A proline in an exposed loop marked one end of the site on the target, a Uma2 family endonuclease from Bacillota. Both helices of a 63-residue minibinder met at that proline in the starting model.

Target sequence: MLSPDSSKRYTYADYLSWESEDKWELIEGVPYCMTPPPSTRHQQLVRELLIEFGSFLRNKKCQVFIAPFDVCLPDQKNEKQDEVTTVVQPDLVVICDPNKINQKGCFGTPDLIVEVISPSTASQDYIRKMELYEKHGVKEYWIVQPTDEIVMVFKLMSGSFGKPDIYDKQSIIKVSMIDNLEINLENVFIDNV

Starting binder: MTDKEERKLLILLAMMKENFREFQDAIKNGGFKNKKYIKKYFKYFLKAFKEFFDFYIKHILKQ

Computed backbone of the complex, before any changes:
């Protein structure tokens, strides 16, 4: 097992060569070890979100994917995918430009990213990813909090994420970047196991 | 408090709550027989609390 060294800078080509039992992400060449495997509750929430997005998006130009799914975020327009230094695996992504989807996953900025918070020591990962997605132009970033059954929705406005809109289990979220798509959170926050 | 500071505070608070819930569930589901699980999620909660506390002191109380 080879673990990446935080003193080195890595590319997607390096990432693909790693033979580790741990799951890794790359942010600007720096490797980050991902949190433990998702709980049943995490899986339920991602599943119900996938159904809500997927039901609407079937036969539309936008597509939805769930982890494991590589999202490579290039810093320069002509950067090749295997040279990219940022690779993330969001819990759920929506991609409206089919040219960004290939056999390895997503190459380019997705339109919407959802992360479901898991118990961990990695609160800085969500904060770091907020800044990363803002920099790369992700239009909406959702943070789902399972315990309080809320969704914090951050929308990109003039190059920055501002204060989130906060929705509870009783709410319906209108996905602003996709016409007529509504997510009924009662369908998402079903009873816990 | 700026928007950027507020979003960080919200995330830190959310992590504290998630970790504390798992700690409570560890006690509820196995009582104190789940010592390893209880210790794990209590340490997770304490780390998140420290991050929240340090951030709050640095950016909110010192303004």
């Amino acid at each position: 097992m080879l673990s990446p060294d935080s003193s080195k800078r890595y590319t997607y080509a390096d990432y693909l060569s790693w033979e580790s039992e741990d799951k890794w992400e790359l942010i600007e060449g720096v490797p980050y070890c991902m949190t433990p495997p998702p709980s049943t509750r995490h899986q339920q929430l991602v599943r119900e979100l996938l159904i809500e997005f997927g039901s609407f998006l079937r036969n539309k130009k936008c597509q939805v994917f769930i982890a494991p799914f590589d999202v490579c975020l290039p810093d320069q327009k002509n950067e090749k995918q295997d040279e990219v230094t940022t690779v993330v695996q969001p819990d759920l992504v929506v991609i409206c430009d089919p040219n960004k989807i290939n056999q390895k996953g997503c190459f380019g900025t997705p339109d919407l990213i959802v992360e479901v918070i898991s118990p961990s020591t990695a609160s800085q990962d969500y904060i770091r990813k907020m800044e990363l997605y803002e920099k790369h132009g992700v239009k909406e970033y959702w943070i789902v909090q399972p315990t309080d059954e809320i969704v914090m929705v951050f929308k990109l406005m003039s190059g920055s994420f501002g204060k989130p809109d906060i929705y509870d289990k009783q709410s319906i979220i209108k996905v602003s970047m996709i016409d007529n798509l509504e997510i009924n959170l009662e369908n998402v926050f079903i009873d816990n196991v | 408090m700026t928007d950027k500071e507020e979003r960080k505070l919200l995330i830190l608070l959310a992590m504290m709550k998630e970790n504390f819930r798992e700690f409570q569930d560890a006690i509820k589901n196995g009582g104190f027989k789940n010592k390893k699980y209880i210790k794990k999620y209590f340490k997770y909660f304490l780390k998140a609390f420290k991050e929240f506390f340090d951030f709050y002191i640095k950016h909110i109380l010192k303004q």

Every structure and binding effect described here was computed, not measured. Each candidate carried mutations made on the template, meaning the best binder design up to that point.

## Candidate 1: E6Q, E22W

In the binder's first helix, E6 formed a salt bridge with target K163, and E22 rested against the loop proline, target P119. Predicted affinity came out about level, so the template stayed. Q6 kept contact with K163 without the charge pairing, while W22 reached target S39 as well as P119. Either both mutations mattered little or their effects cancelled.

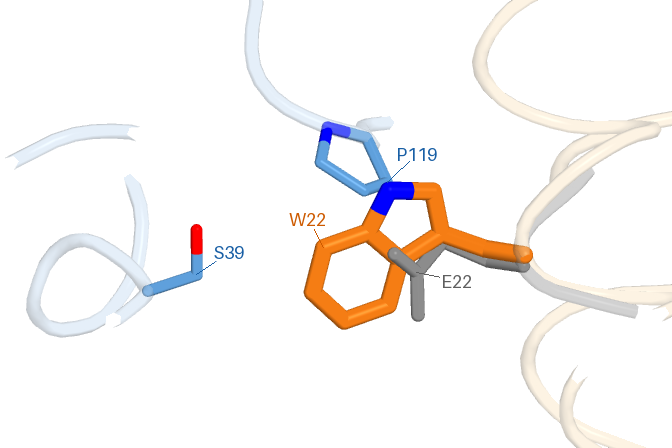
E22W beside target S39 and P119, with the old side chain in gray, the new one in orange and target residues in blue. Throughout, dashed lines are the polar contacts of just the one model drawn; the text counts only contacts that most of the models share.

## Candidate 2: K4F, M15R, Y44F

Binder K4 had no stable partner, M15 lay among target I117, S120, S123 and Y126, and Y44, on the second helix, covered target P119 through T121. Binding-wise, the variant was predicted to be severely impaired, and it could not be placed reliably. Forcing a charged arginine into methionine's partly nonpolar niche was a plausible cause, though it was not tested alone.

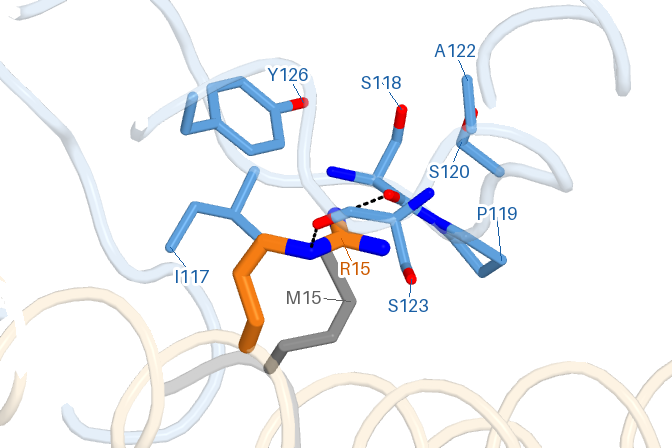
M15R with target I117, S120, S123 and Y126.

## Candidate 3: L10P, E22Y

Binder L10 touched target M152 and P164, and E22 touched target P119. The variant probably bound better, according to the prediction, and became the template. P10 kept leucine's partners, while Y22 stayed on P119 and added a hydrogen bond to target S39. Aromatic rings stack well on proline, which may have helped at position 22. Proline usually strains a helix, yet P10 was accommodated; neither mutation's share was isolated.

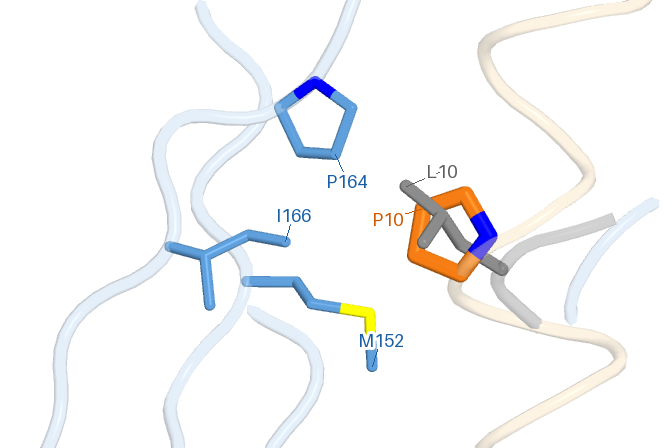
L10P with target M152, P164 and I166.

## Candidate 4: R7N, M15Y, E18D

Binder R7 formed a salt bridge with target E134 and a hydrogen bond to the backbone of target F161. M15 sat against target I117, S123 and Y126, and E18 hydrogen-bonded to target T147. The prediction flagged affinity as sharply down, with no dependable bound arrangement. The shorter N7 and D18 may have fallen short of their partners, and Y15 may have been too bulky.

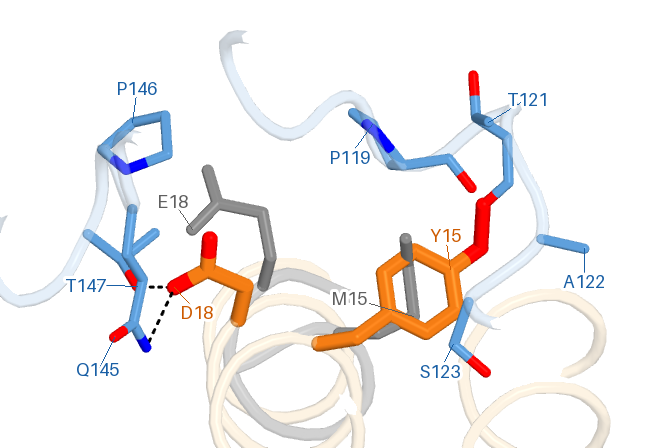
M15Y and E18D with target P119, S123, Q145 and T147.

## Candidate 5: A14F

Binder A14 touched only target Q145, to which its backbone also hydrogen-bonded. The mutation gave a predicted loss of affinity and was dropped. F14 added contacts with target I117, I150 and M152, while binder N19 slipped off target P119. The richer packing did not explain the loss, although the ring may have crowded binder M15, which also leaned on I117.

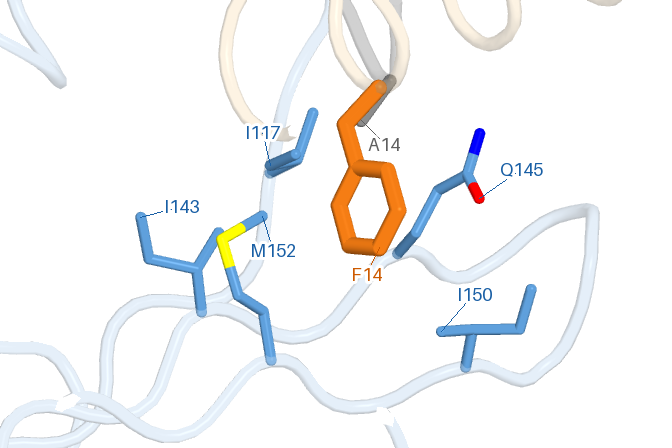
A14F with target I117, Q145, I150 and M152.

## Candidate 6: A14F, M15V, F53R

Binder A14 again faced target Q145, M15 met target I117, S123 and Y126, and F53, on the second helix, had no lasting target contact. Modelled binding improved, and all three mutations entered the template.

V15 kept methionine's partners, and F14 now lay on target Q145, D148, I150 and M152, leaving I117 alone. Since A14F had lost by itself, its companions made the difference. The compact valine plausibly made room for the ring, though an indirect effect of R53 could not be excluded.

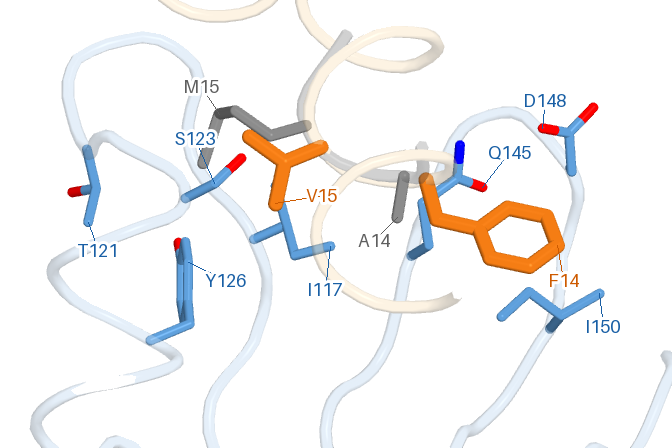
M15V and A14F with target I117, S123, Y126, Q145 and I150.

## Candidate 7: V15F, E18N

Binder V15 nestled against target I117, S123 and Y126, while E18 hydrogen-bonded to the side chain and backbone of target T147. The variant was expected to bind far worse. F15 spread onto target T121 and A122, and N18 lacked the backbone bond to T147. An oversized ring at position 15 might have displaced the helix, but this pair alone could not show which mutation was responsible.

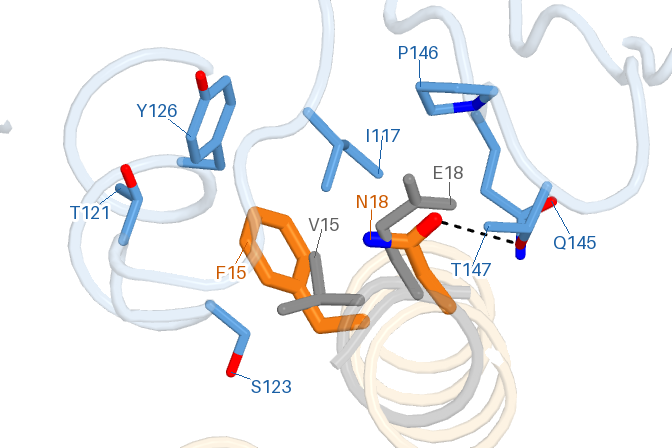
V15F and E18N with target I117, T121, Y126 and T147.

## Candidate 8: P10L, F14A, V15M

These mutations restored starting residues. Binder P10 had touched target M152, P164 and I166, F14 the patch around target I150, and V15 the niche beside target Y126. Computed affinity went down. L10 missed M152, A14 reached only target Q145, and M15 kept valine's partners. Reduced nonpolar coverage of the target's strands was a likely reason.

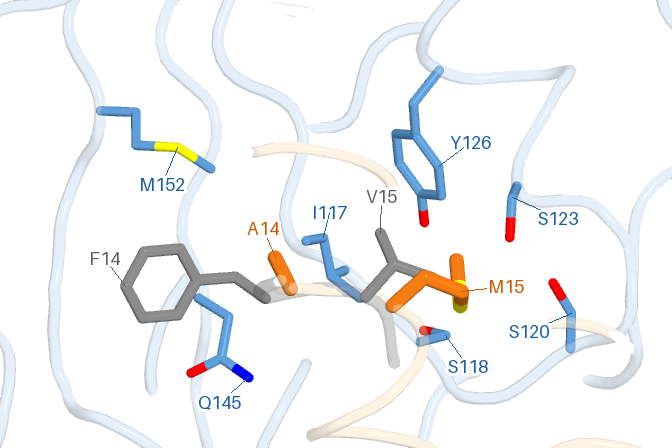
V15M and F14A with target I117, Y126, Q145 and M152.

## Candidate 9: E18N

Binder E18 lay along target I117, P146 and T147, hydrogen-bonding to the last. The mutation brought a predicted affinity gain, and this variant became the template. N18 bonded to both the side chain and backbone of T147 and touched target Q145. Nearby, binder N19 gained a hydrogen bond to the backbone of target P119, and binder Y22 reached T147.

A shorter, neutral amide perhaps let the helix settle against these loops. The result also pointed to V15F as the damaging mutation in candidate 7.

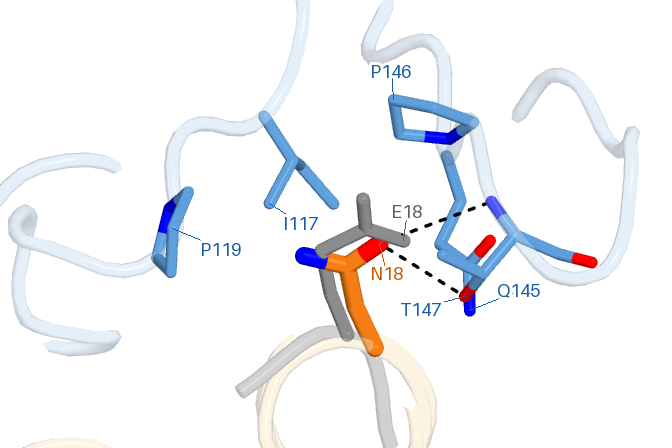
E18N with target I117, Q145, P146 and T147.

## Candidate 10: E6I, I11A

Binder E6 paired with target K163, and I11 fitted among target I127, I143 and F154. In binding terms, the variant was modelled as badly impaired, and no trustworthy complex emerged. Candidate 1 had given up the same salt bridge at little apparent cost, so the likelier culprit was alanine leaving a hydrophobic pocket unfilled.

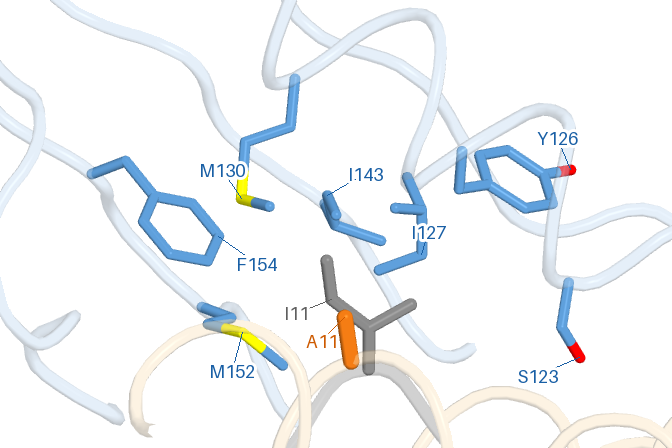
I11A with target I127, M130, I143 and F154.

## Candidate 11: N18S, N19V, Y44N

Binder N18 bonded to target T147, N19 bonded to the backbone of target P119, and Y44 covered target P119 and S120. By prediction, the variant probably bound worse. S18 lost target I117 and the T147 backbone bond, V19 only grazed the loop, and N44 traded ring packing for a hydrogen bond to the P119 backbone. Together they seemed to loosen the hold on both loops.

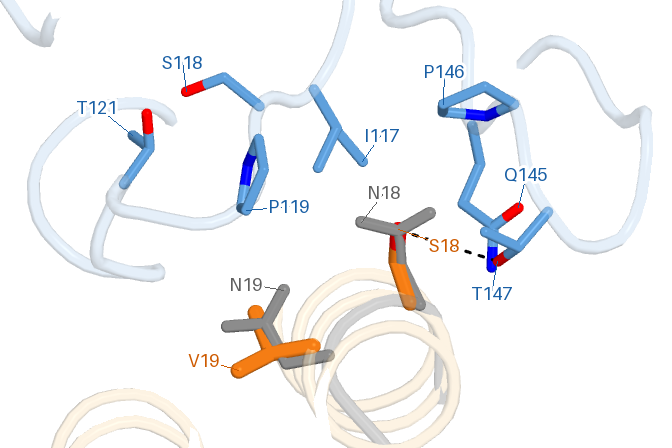
N18S and N19V with target P119, T121, Q145 and T147.

## Candidate 12: F14W, N18E

Binder F14 rested on target Q145, I150 and M152, and N18 on target I117, Q145 and T147. The affinity prediction pointed down. Yet W14 reached target I166 and hydrogen-bonded to target D148, and E18 bonded to Q145 as well as T147. These added contacts did not account for the decline. Undoing the favorable E18N might have been enough, which left tryptophan's own effect uncertain.

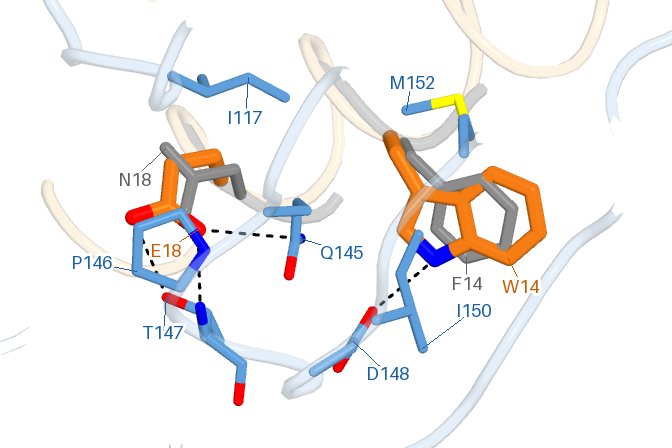
F14W and N18E with target Q145, T147, D148, I150 and M152.

## Candidate 13: L12M

Binder L12 leaned on target I127. The mutation led to a large predicted loss of affinity. M12 merely brushed I127 and target S123. Branched leucine may have fitted this surface better than flexible methionine, but the modest contact changes hardly explained so steep a drop.

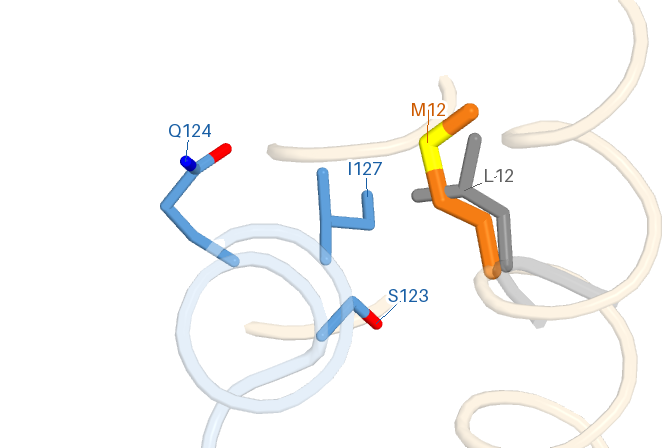
L12M with target S123, Q124 and I127.

## Candidate 14: I11W

Binder I11 occupied the pocket lined by target I127, I143 and F154. Predicted binding was heavily impaired, and the variant found no convincing position on the target. Tryptophan was presumably too large. Together with the I11A candidate, this suggested a pocket selective for size as well as hydrophobicity.

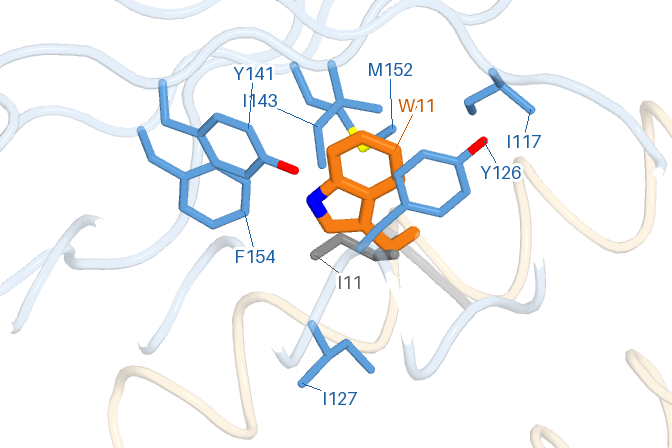
I11W laid onto the template's pose, with target Y126, I127, I143 and F154.

## Candidate 15: K4I, E51Q

Binder K4 made no persistent target contact. E51, on the second helix, lay against target A122 and S123 and hydrogen-bonded to the S123 side chain and the backbone of target S123 and Q124. The variant was expected to bind less well. I4 found no partner, and Q51 kept the hydrogen bonds but lost the packing. A negative charge suits the start of a helix, such as the target's here, so neutralizing it may have hurt, although K4I was not ruled out.

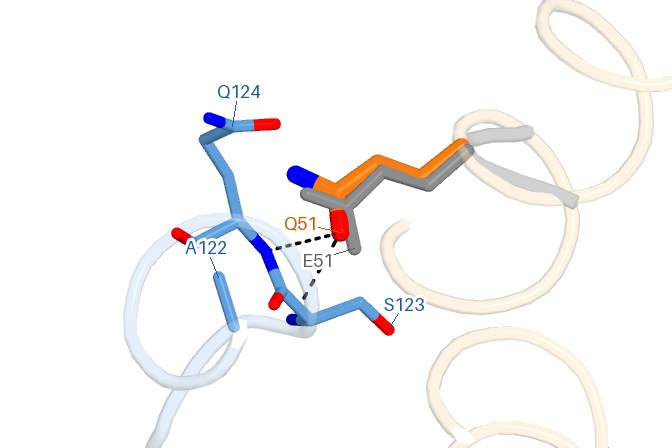
E51Q with target A122, S123 and Q124.

## The resulting design

Candidate 9 was the best overall. It carried L10P, A14F, M15V, E18N, E22Y and F53R, and was predicted to bind far better than the starting design, with a confidently modelled interface.

Final binder: MTDKEERKLPILLFVMKNNFRYFQDAIKNGGFKNKKYIKKYFKYFLKAFKEFRDFYIKHILKQ

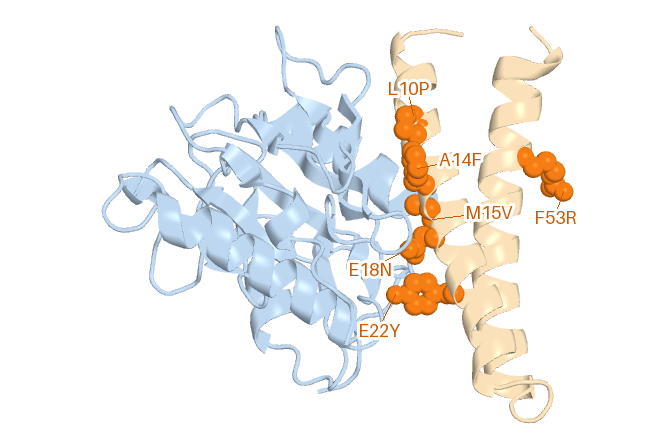
The whole final complex, with the target in pale blue, the binder in pale orange and side chains that differ from the start as orange spheres.

The predictions favored a closely sized hydrophobic face on the binder's first helix: isoleucine at 11 among target I127, I143 and F154, leucine at 12 against I127, and compact valine at 15 beside target I117 and Y126. Phenylalanine at 14, over target I150 and M152, was favored alongside V15 and R53 but not alone.

Around that core, they favored asparagine at 18 to hydrogen-bond with target T147. The best design also held target P119 with binder N19, Y22, Y41 and Y44, and capped the target helix at S123 with binder E51. Binder E6, R7, K8 and K17 paired with target K163, E134, E131 and D148, respectively, though no salt bridge was tested in isolation.

The predictions disfavored a much larger or, probably, much smaller side chain at 11, methionine at 12, and aromatic or, possibly, charged residues at 15. Extra contacts did not reliably improve predicted binding, so the fit of each side chain with its neighbors was the better guide.